# Mutating a nanobody against a DUF4253 protein

The target was a DUF4253 domain-containing protein from Actinomycetes: MTNVDDAPARIRLDRALDGLAVTFRGMTARGDEVQCDCHWGSEEELALLKVPDVELDPDLLYRTWSAPDWSDHGAVLRRILPQFSRALVDGLVEPFFGMERVGVSFARGHWQEWPAPQAAAVEEFLHAWWAHSLTDPAPAVPVHELLALCTEASTTPGPWLAAWEELDDEVADRHLADTADGWEYDLLGDQLPWDGWWLDDKEAVRAELAAWLVRHVPTRLRPQDGHEELLHRIRLLGLAGPARWEDPHWPNHSYWVERTASSPSPR

The starting nanobody, numbered sequentially along its chain, was: QLQLVESGGGLVQAGGSMRLSCAASRNISRMNLGWHRQAPGKQRELVAKILRGRTTYADSVKGRFTISRDNTKNTVYLQMNSLKVEDTAVYYCAAELEGDGNIYWGQGTQVTVSS

Computed backbone of the complex, before any changes:
Amino acid sequence: MTNVDDAPARIRLDRALDGLAVTFRGMTARGDEVQCDCHWGSEEELALLKVPDVELDPDLLYRTWSAPDWSDHGAVLRRILPQFSRALVDGLVEPFFGMERVGVSFARGHWQEWPAPQAAAVEEFLHAWWAHSLTDPAPAVPVHELLALCTEASTTPGPWLAAWEELDDEVADRHLADTADGWEYDLLGDQLPWDGWWLDDKEAVRAELAAWLVRHVPTRLRPQDGHEELLHRIRLLGLAGPARWEDPHWPNHSYWVERTASSPSPR
Amino acid sequence: QLQLVESGGGLVQAGGSMRLSCAASRNISRMNLGWHRQAPGKQRELVAKILRGRTTYADSVKGRFTISRDNTKNTVYLQMNSLKVEDTAVYYCAAELEGDGNIYWGQGTQVTVSS
Repeated sequence: MTNVDDAPARIRLDRALDGLAVTFRGMTARGDEVQCDCHWGSEEELALLKVPDVELDPDLLYRTWSAPDWSDHGAVLRRILPQFSRALVDGLVEPFFGMERVGVSFARGHWQEWPAPQAAAVEEFLHAWWAHSLTDPAPAVPVHELLALCTEASTTPGPWLAAWEELDDEVADRHLADTADGWEYDLLGDQLPWDGWWLDDKEAVRAELAAWLVRHVPTRLRPQDGHEELLHRIRLLGLAGPARWEDPHWPNHSYWVERTASSPSPR
Repeated sequence: QLQLVESGGGLVQAGGSMRLSCAASRNISRMNLGWHRQAPGKQRELVAKILRGRTTYADSVKGRFTISRDNTKNTVYLQMNSLKVEDTAVYYCAAELEGDGNIYWGQGTQVTVSS
């Protein structure tokens, strides 16, 4: 196993973070932005957003990103983006309601329609971060959270899943097992594993994730490596309707079978 | 736009119980809701949250604290039992109004646990 700090994926991520800093250099919030000192922060903190490139601490970055009421949200986002991205990668900022909310904010900002150098820098950052995380044995942001972020930012899981399936890597396989295990509760209940509030067709995304897991987990994970129960549950995920919950491996199968057979009759 | 007002804080003896309330100015039925706290000289930290109807608790409060909501009163609660001196902090209510990552915070309510 190679040292993650020396891996090509880490070098690519560091270059992508530097690319964000270069591309967004000089940006400021508007001079007339205002915020409440009772909820957001001080006039001194606000003034730092109106000066380009001054280093902001992670708490100010987070409060700035999460504030609902900027006059020009796009200008504010672009002002903080390089530093905010670095703080996210380093685990210095943890969005309270989930990492996927960062992806939502990019999508709401229509980042793909930004001037070409800006859109390209963001796109390379997301792909570099994803590639690095898949090979990092202990990423600051869990792989499943980063997948949700990238899916929300791009409105599709496709490119992220494709990058994953192309890796022949033991660390990437551990992330696959952890992700599949953590998602099973929602996916077996036909629910997306995160809110998906801003996806146009979250059922299509859920179905794509489920189908991808059914196709790829059995080819990469083996029962003798401790994945026997996970493989049973992934098999169930590939079944439709009653075939799924009537299977002996359905969670709490005995309870559901017994409860269905003894349901009270209306009398 | 959205206002959150905490109440119920105060002084309590170690081992005691206290219930915090957070009244929202809008319907809370579709909000994600949570409580944070900030002890003197420390960063604000997660206490509890309700996300998609699922509750999550910080390890330090699990089993002692319970988050709940009453949609008919537009109020979220934090029931705090078996209080410790280490629970002394300003407690903040938080809400996500539209699922977009924007967070509305209350002003906070002081909880002081004495030995």

All structures here were modelled, so every effect on binding is a prediction rather than a measurement.

1. The first variant changed E to R at position 98 in CDR3 of the starting nanobody, the initial reference. E98 had lain against target W198 and hydrogen-bonded through its backbone to target W197. Predicted affinity decreased sharply. The variant had no reliable binding mode, so contacts could not explain the loss, although an added positive charge may have been unwelcome near target R101 and R108.

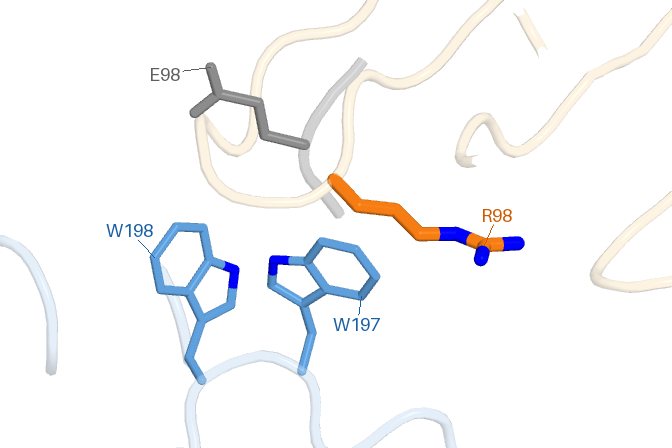
E to R at position 98, overlaid on the reference pose, with the old side chain in gray, the new one in orange and target W197 and W198 in blue. These views use one predicted model apiece and draw its polar contacts as dashes; the text counts only contacts that most of the models share.

2. In CDR1, G to L at position 34 replaced a glycine that only grazed target F96 and F97. This was expected to hurt badly. No convincing complex emerged, perhaps because leucine took up room that the two rings needed.

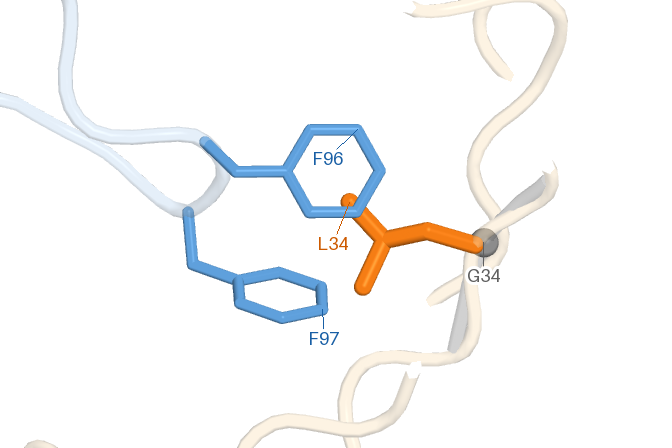
G to L at position 34, overlaid on the reference pose beside target F96 and F97.

3. D to P at position 100 removed a CDR3 aspartate that had formed a salt bridge with target R108 and rested against target W198. The mutation was predicted to be very damaging, and the nanobody could not be placed with confidence. Proline both removes the charge and restricts the backbone, and either could have been responsible.

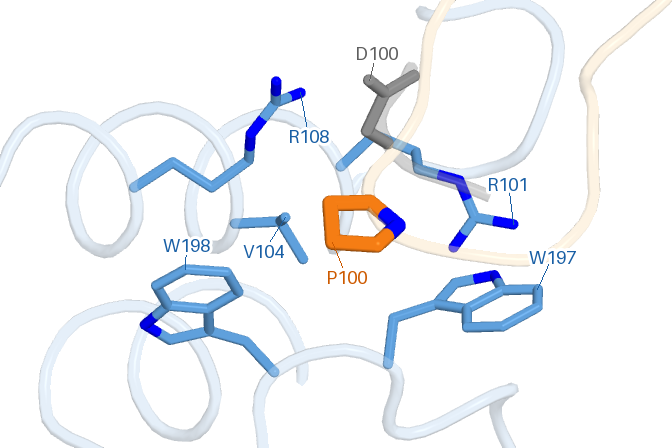
D to P at position 100, with target R101, V104, R108, W197 and W198.

4. Further along CDR3 came I to E at position 103. The isoleucine had touched target Y62, S66, F96 and F97, with a backbone-to-backbone hydrogen bond to S66. Predicted affinity increased, and this variant became the reference. Glutamate kept the S66 bond and the packing on Y62, S66 and F97, while adding hydrogen bonds to Y62 and the F96 backbone. The site probably rewarded a polar tip on a stem that could still pack. Elsewhere, binder A94 reached target F97 and the backbone of binder D100 bonded to target R108, while binder R52 let go of target L192, P193 and W194.

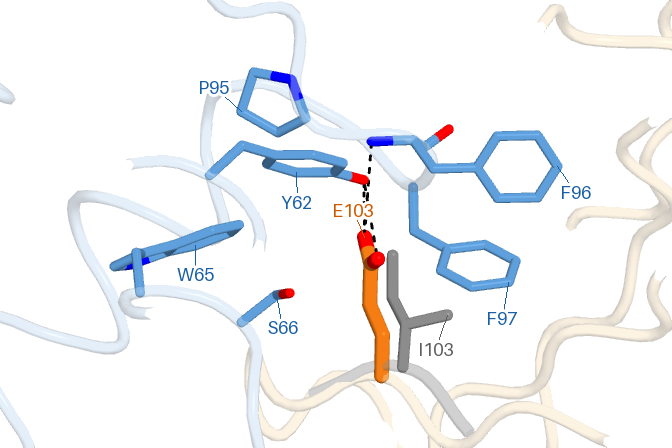
I to E at position 103, with target Y62, W65, S66, F96 and F97.

5. With E103 carried forward, the next mutation was K to I at position 49 in CDR2. The lysine had lain along target F96 and hydrogen-bonded to its backbone. A large decrease in predicted affinity followed. Isoleucine touched both F96 and F97 but could not supply that bond, and binder E103 lost its packing against target Y62. Extra hydrophobic contact was apparently a poor substitute for the polar anchor.

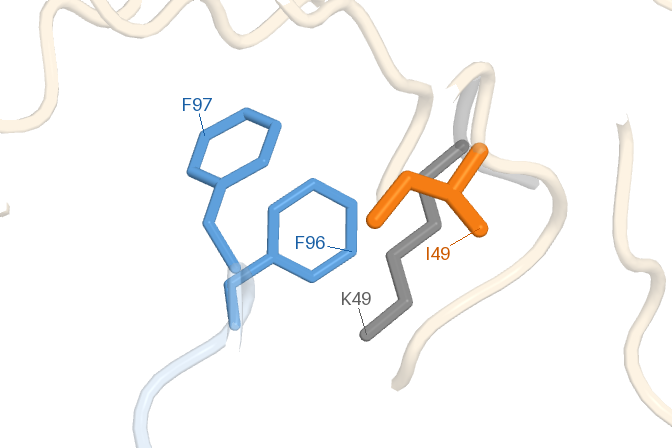
K to I at position 49, with target F96 and F97.

6. N to R at position 102 lengthened a CDR3 side chain that had rested on target P68. The change was predicted to be advantageous and joined E103 in the new reference. Arginine kept P68 and extended to target H73, a reach that may have outweighed its closeness to the like charge of target R108. Adjustments in CDR2 could also have contributed: binder R52 recovered target P193 and W194, and binder R54 met target Y185. Binder A94, however, lost the target phenylalanines, and binder G99 lost a backbone bond to target W198.

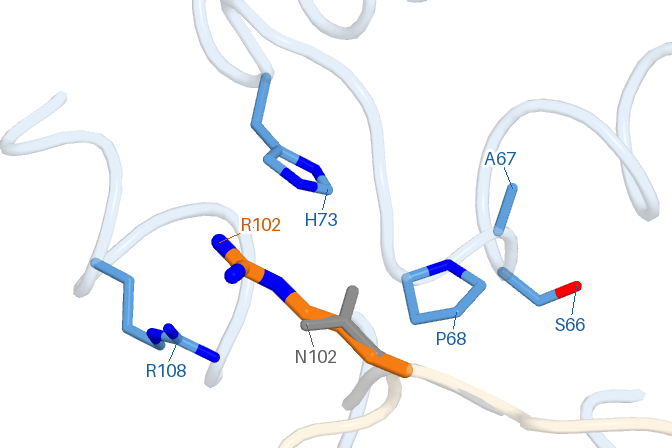
N to R at position 102, with target S66, A67, P68, H73 and R108.

7. Binder E96, in CDR3, packed against target F97 and R101 and formed a salt bridge with the latter. Changing E to L at position 96 was expected to hurt considerably. Leucine kept both packing partners and added target W197, but the salt bridge was gone, and binder E98 and D100 lost contacts with target W198. The charge pairing probably mattered more than the added nonpolar surface.

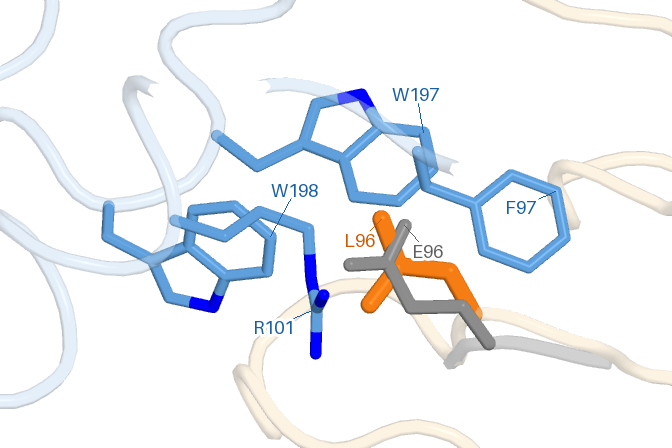
E to L at position 96, with target F97, R101, W197 and W198.

8. E to W at position 103 replaced the glutamate that hydrogen-bonded to target Y62 and sat against target S66 and F97. Predicted affinity fell steeply, so glutamate stayed. The modelling gave no dependable pose. A bulky indole may simply not have fitted a site that had accommodated isoleucine and preferred glutamate.

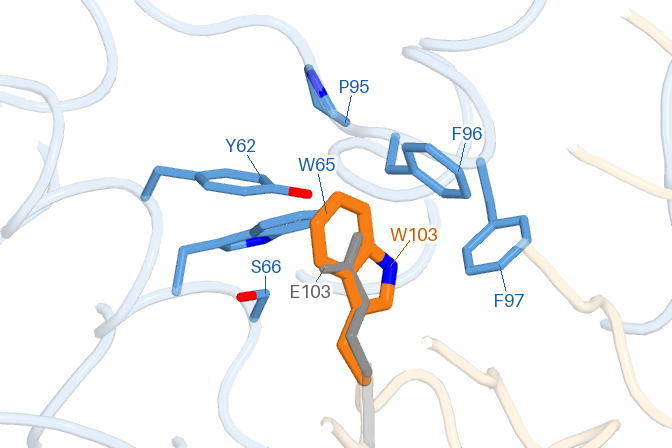
E to W at position 103, overlaid on the reference pose near target Y62, W65, S66, F96 and F97.

9. G to V at position 34 put a small branched side chain where the CDR1 glycine skimmed target F96 and F97. It was predicted to be highly damaging. Valine did contact both rings, and binder R44 gained target R63, but binder K49 no longer packed against target F96. Together with the leucine result, this suggested that the space left by glycine let the rings seat properly.

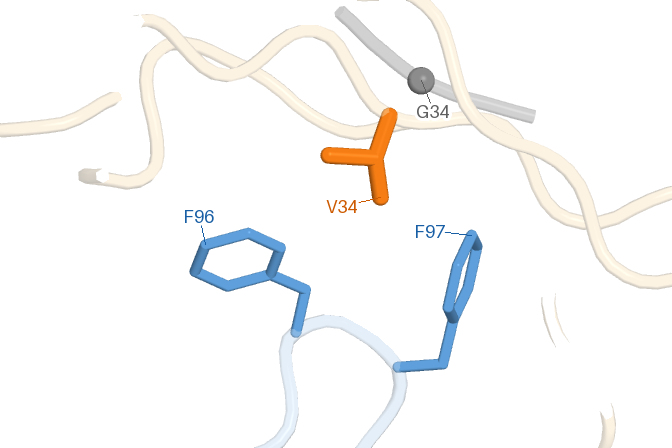
G to V at position 34, with target F96 and F97.

10. In CDR3, G to K at position 99 altered a residue in only glancing contact with target R101, V104, D195 and W198. The result was a marked drop in predicted affinity. Lysine merely brushed target W197 and W198. Despite some gains elsewhere, binder E98 and D100 lost contacts with target W198, and binder L51 left target F97. The loop may have depended on a backbone shape that glycine adopts easily.

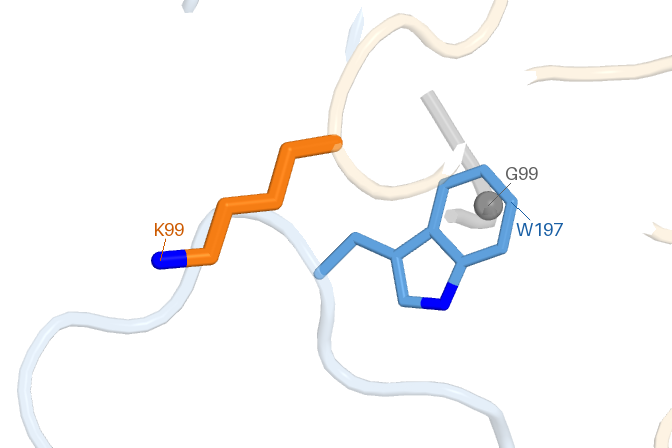
G to K at position 99 near target W197, with the reference nanobody overlaid on the new pose.

11. R to M at position 52 took away a CDR2 arginine that hydrogen-bonded to the backbones of target L192 and P193 and leaned on target W194 and D195. This was expected to hurt severely. Methionine found no stable partner, the pose shifted, and binder N32, L51 and R54 lost contacts with target D195, F97 and Y185, respectively. The arginine's hydrogen-bond donors, which the methionine side chain lacks, had probably held this edge of the interface in register.

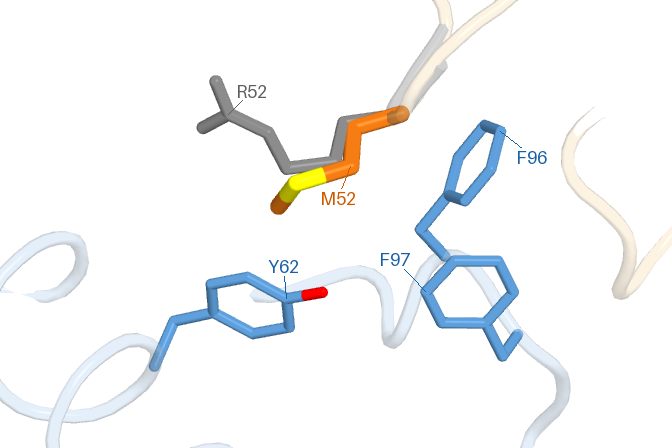
R to M at position 52, with target Y62, F96 and F97 and the reference nanobody overlaid on the new pose.

12. G to L at position 99 placed an uncharged side chain at the glycine lying loosely beside target R101, V104, D195 and W198. Predicted affinity decreased greatly, and no trustworthy pose was found. Since lysine and leucine both fared poorly, bulk or lost backbone freedom seemed a likelier cause than charge.

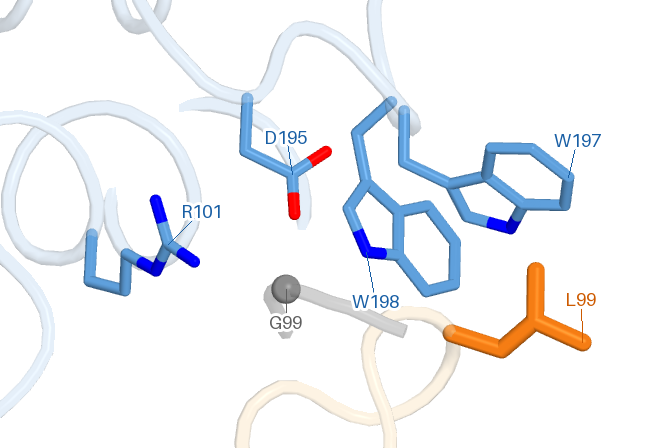
G to L at position 99, overlaid on the reference pose with target R101, D195, W197 and W198.

13. L to E at position 51 introduced an acid where a CDR2 leucine had rested on target F97. The mutation was predicted to be damaging. Glutamate still touched F97 and made a salt bridge with target R101, but it lay close to the target's acidic E100 and D195, and binder E96 stopped packing against R101. Repulsion and the cost of partly burying a charge may have exceeded the value of the new bridge.

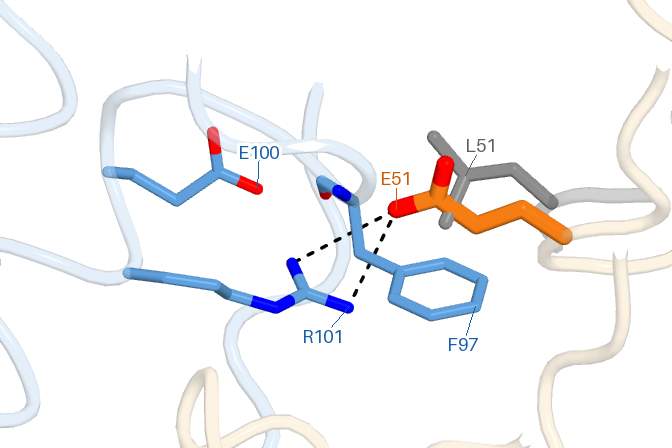
L to E at position 51, with target F97, E100 and R101.

14. R to N at position 30 shortened a CDR1 side chain that had lain against target W197. Predicted affinity decreased, and the reference was kept. Asparagine made no lasting contact, presumably being too short to reach the indole. Binder R54 also lost target Y185, and binder E98 lost its backbone bond to target W198.

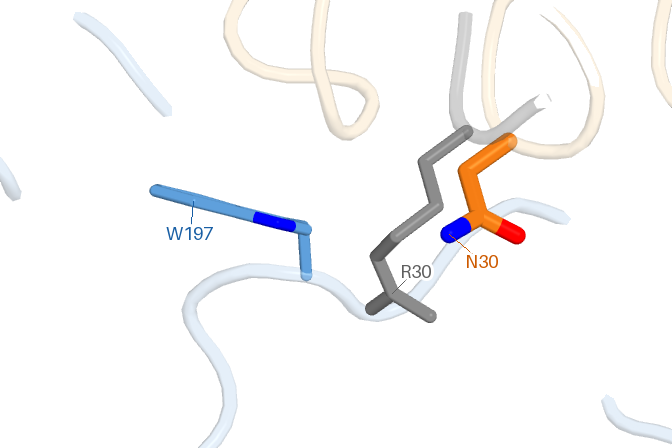
R to N at position 30, with target W197.

The best design was variant 6, combining I to E at position 103 with N to R at position 102. Its modelled interface was confident, and its predicted binding was far better than that of the starting nanobody.

Its sequence was: QLQLVESGGGLVQAGGSMRLSCAASRNISRMNLGWHRQAPGKQRELVAKILRGRTTYADSVKGRFTISRDNTKNTVYLQMNSLKVEDTAVYYCAAELEGDGREYWGQGTQVTVSS

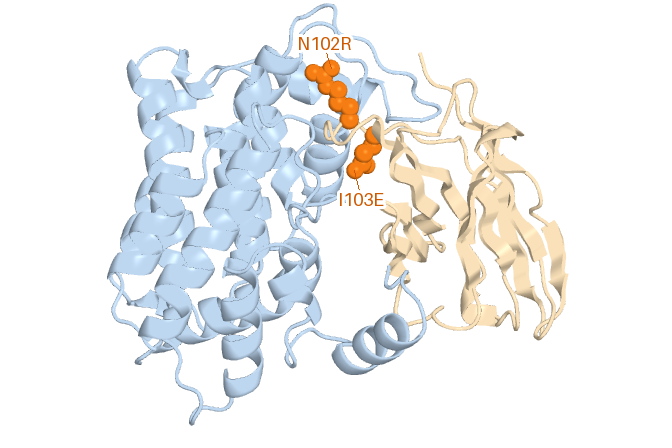
The final complex, with the target in pale blue, the nanobody in pale orange and its mutated side chains, R102 and E103, as orange spheres.

Overall, the predictions favored a binder that surrounded target F96 and F97 without crowding them. Binder H36, L46 and K49 met F96, while binder N32, L51, E96 and E103 met F97. Within that patch, glycine was preferred to valine or leucine at position 34, a hydrogen-bonding lysine to isoleucine at 49, and leucine to an acid at 51.

In CDR3, the predictions favored acids at 96 and 100 to pair with target R101 and R108, glutamate at 98 beside target W197 and W198, and glycine at 99. Arginine at 102 reached target H73, and glutamate at 103 bonded to target Y62. Outside that loop, long arginines were preferred at 52, for the backbone of target L192 and P193, and at 30, for target W197. The changes to avoid were filling either glycine position, putting proline at 100 or a bulky ring at 103, reversing the charge at 98, and trading polar anchors for hydrophobic side chains, however aromatic the target surface looked.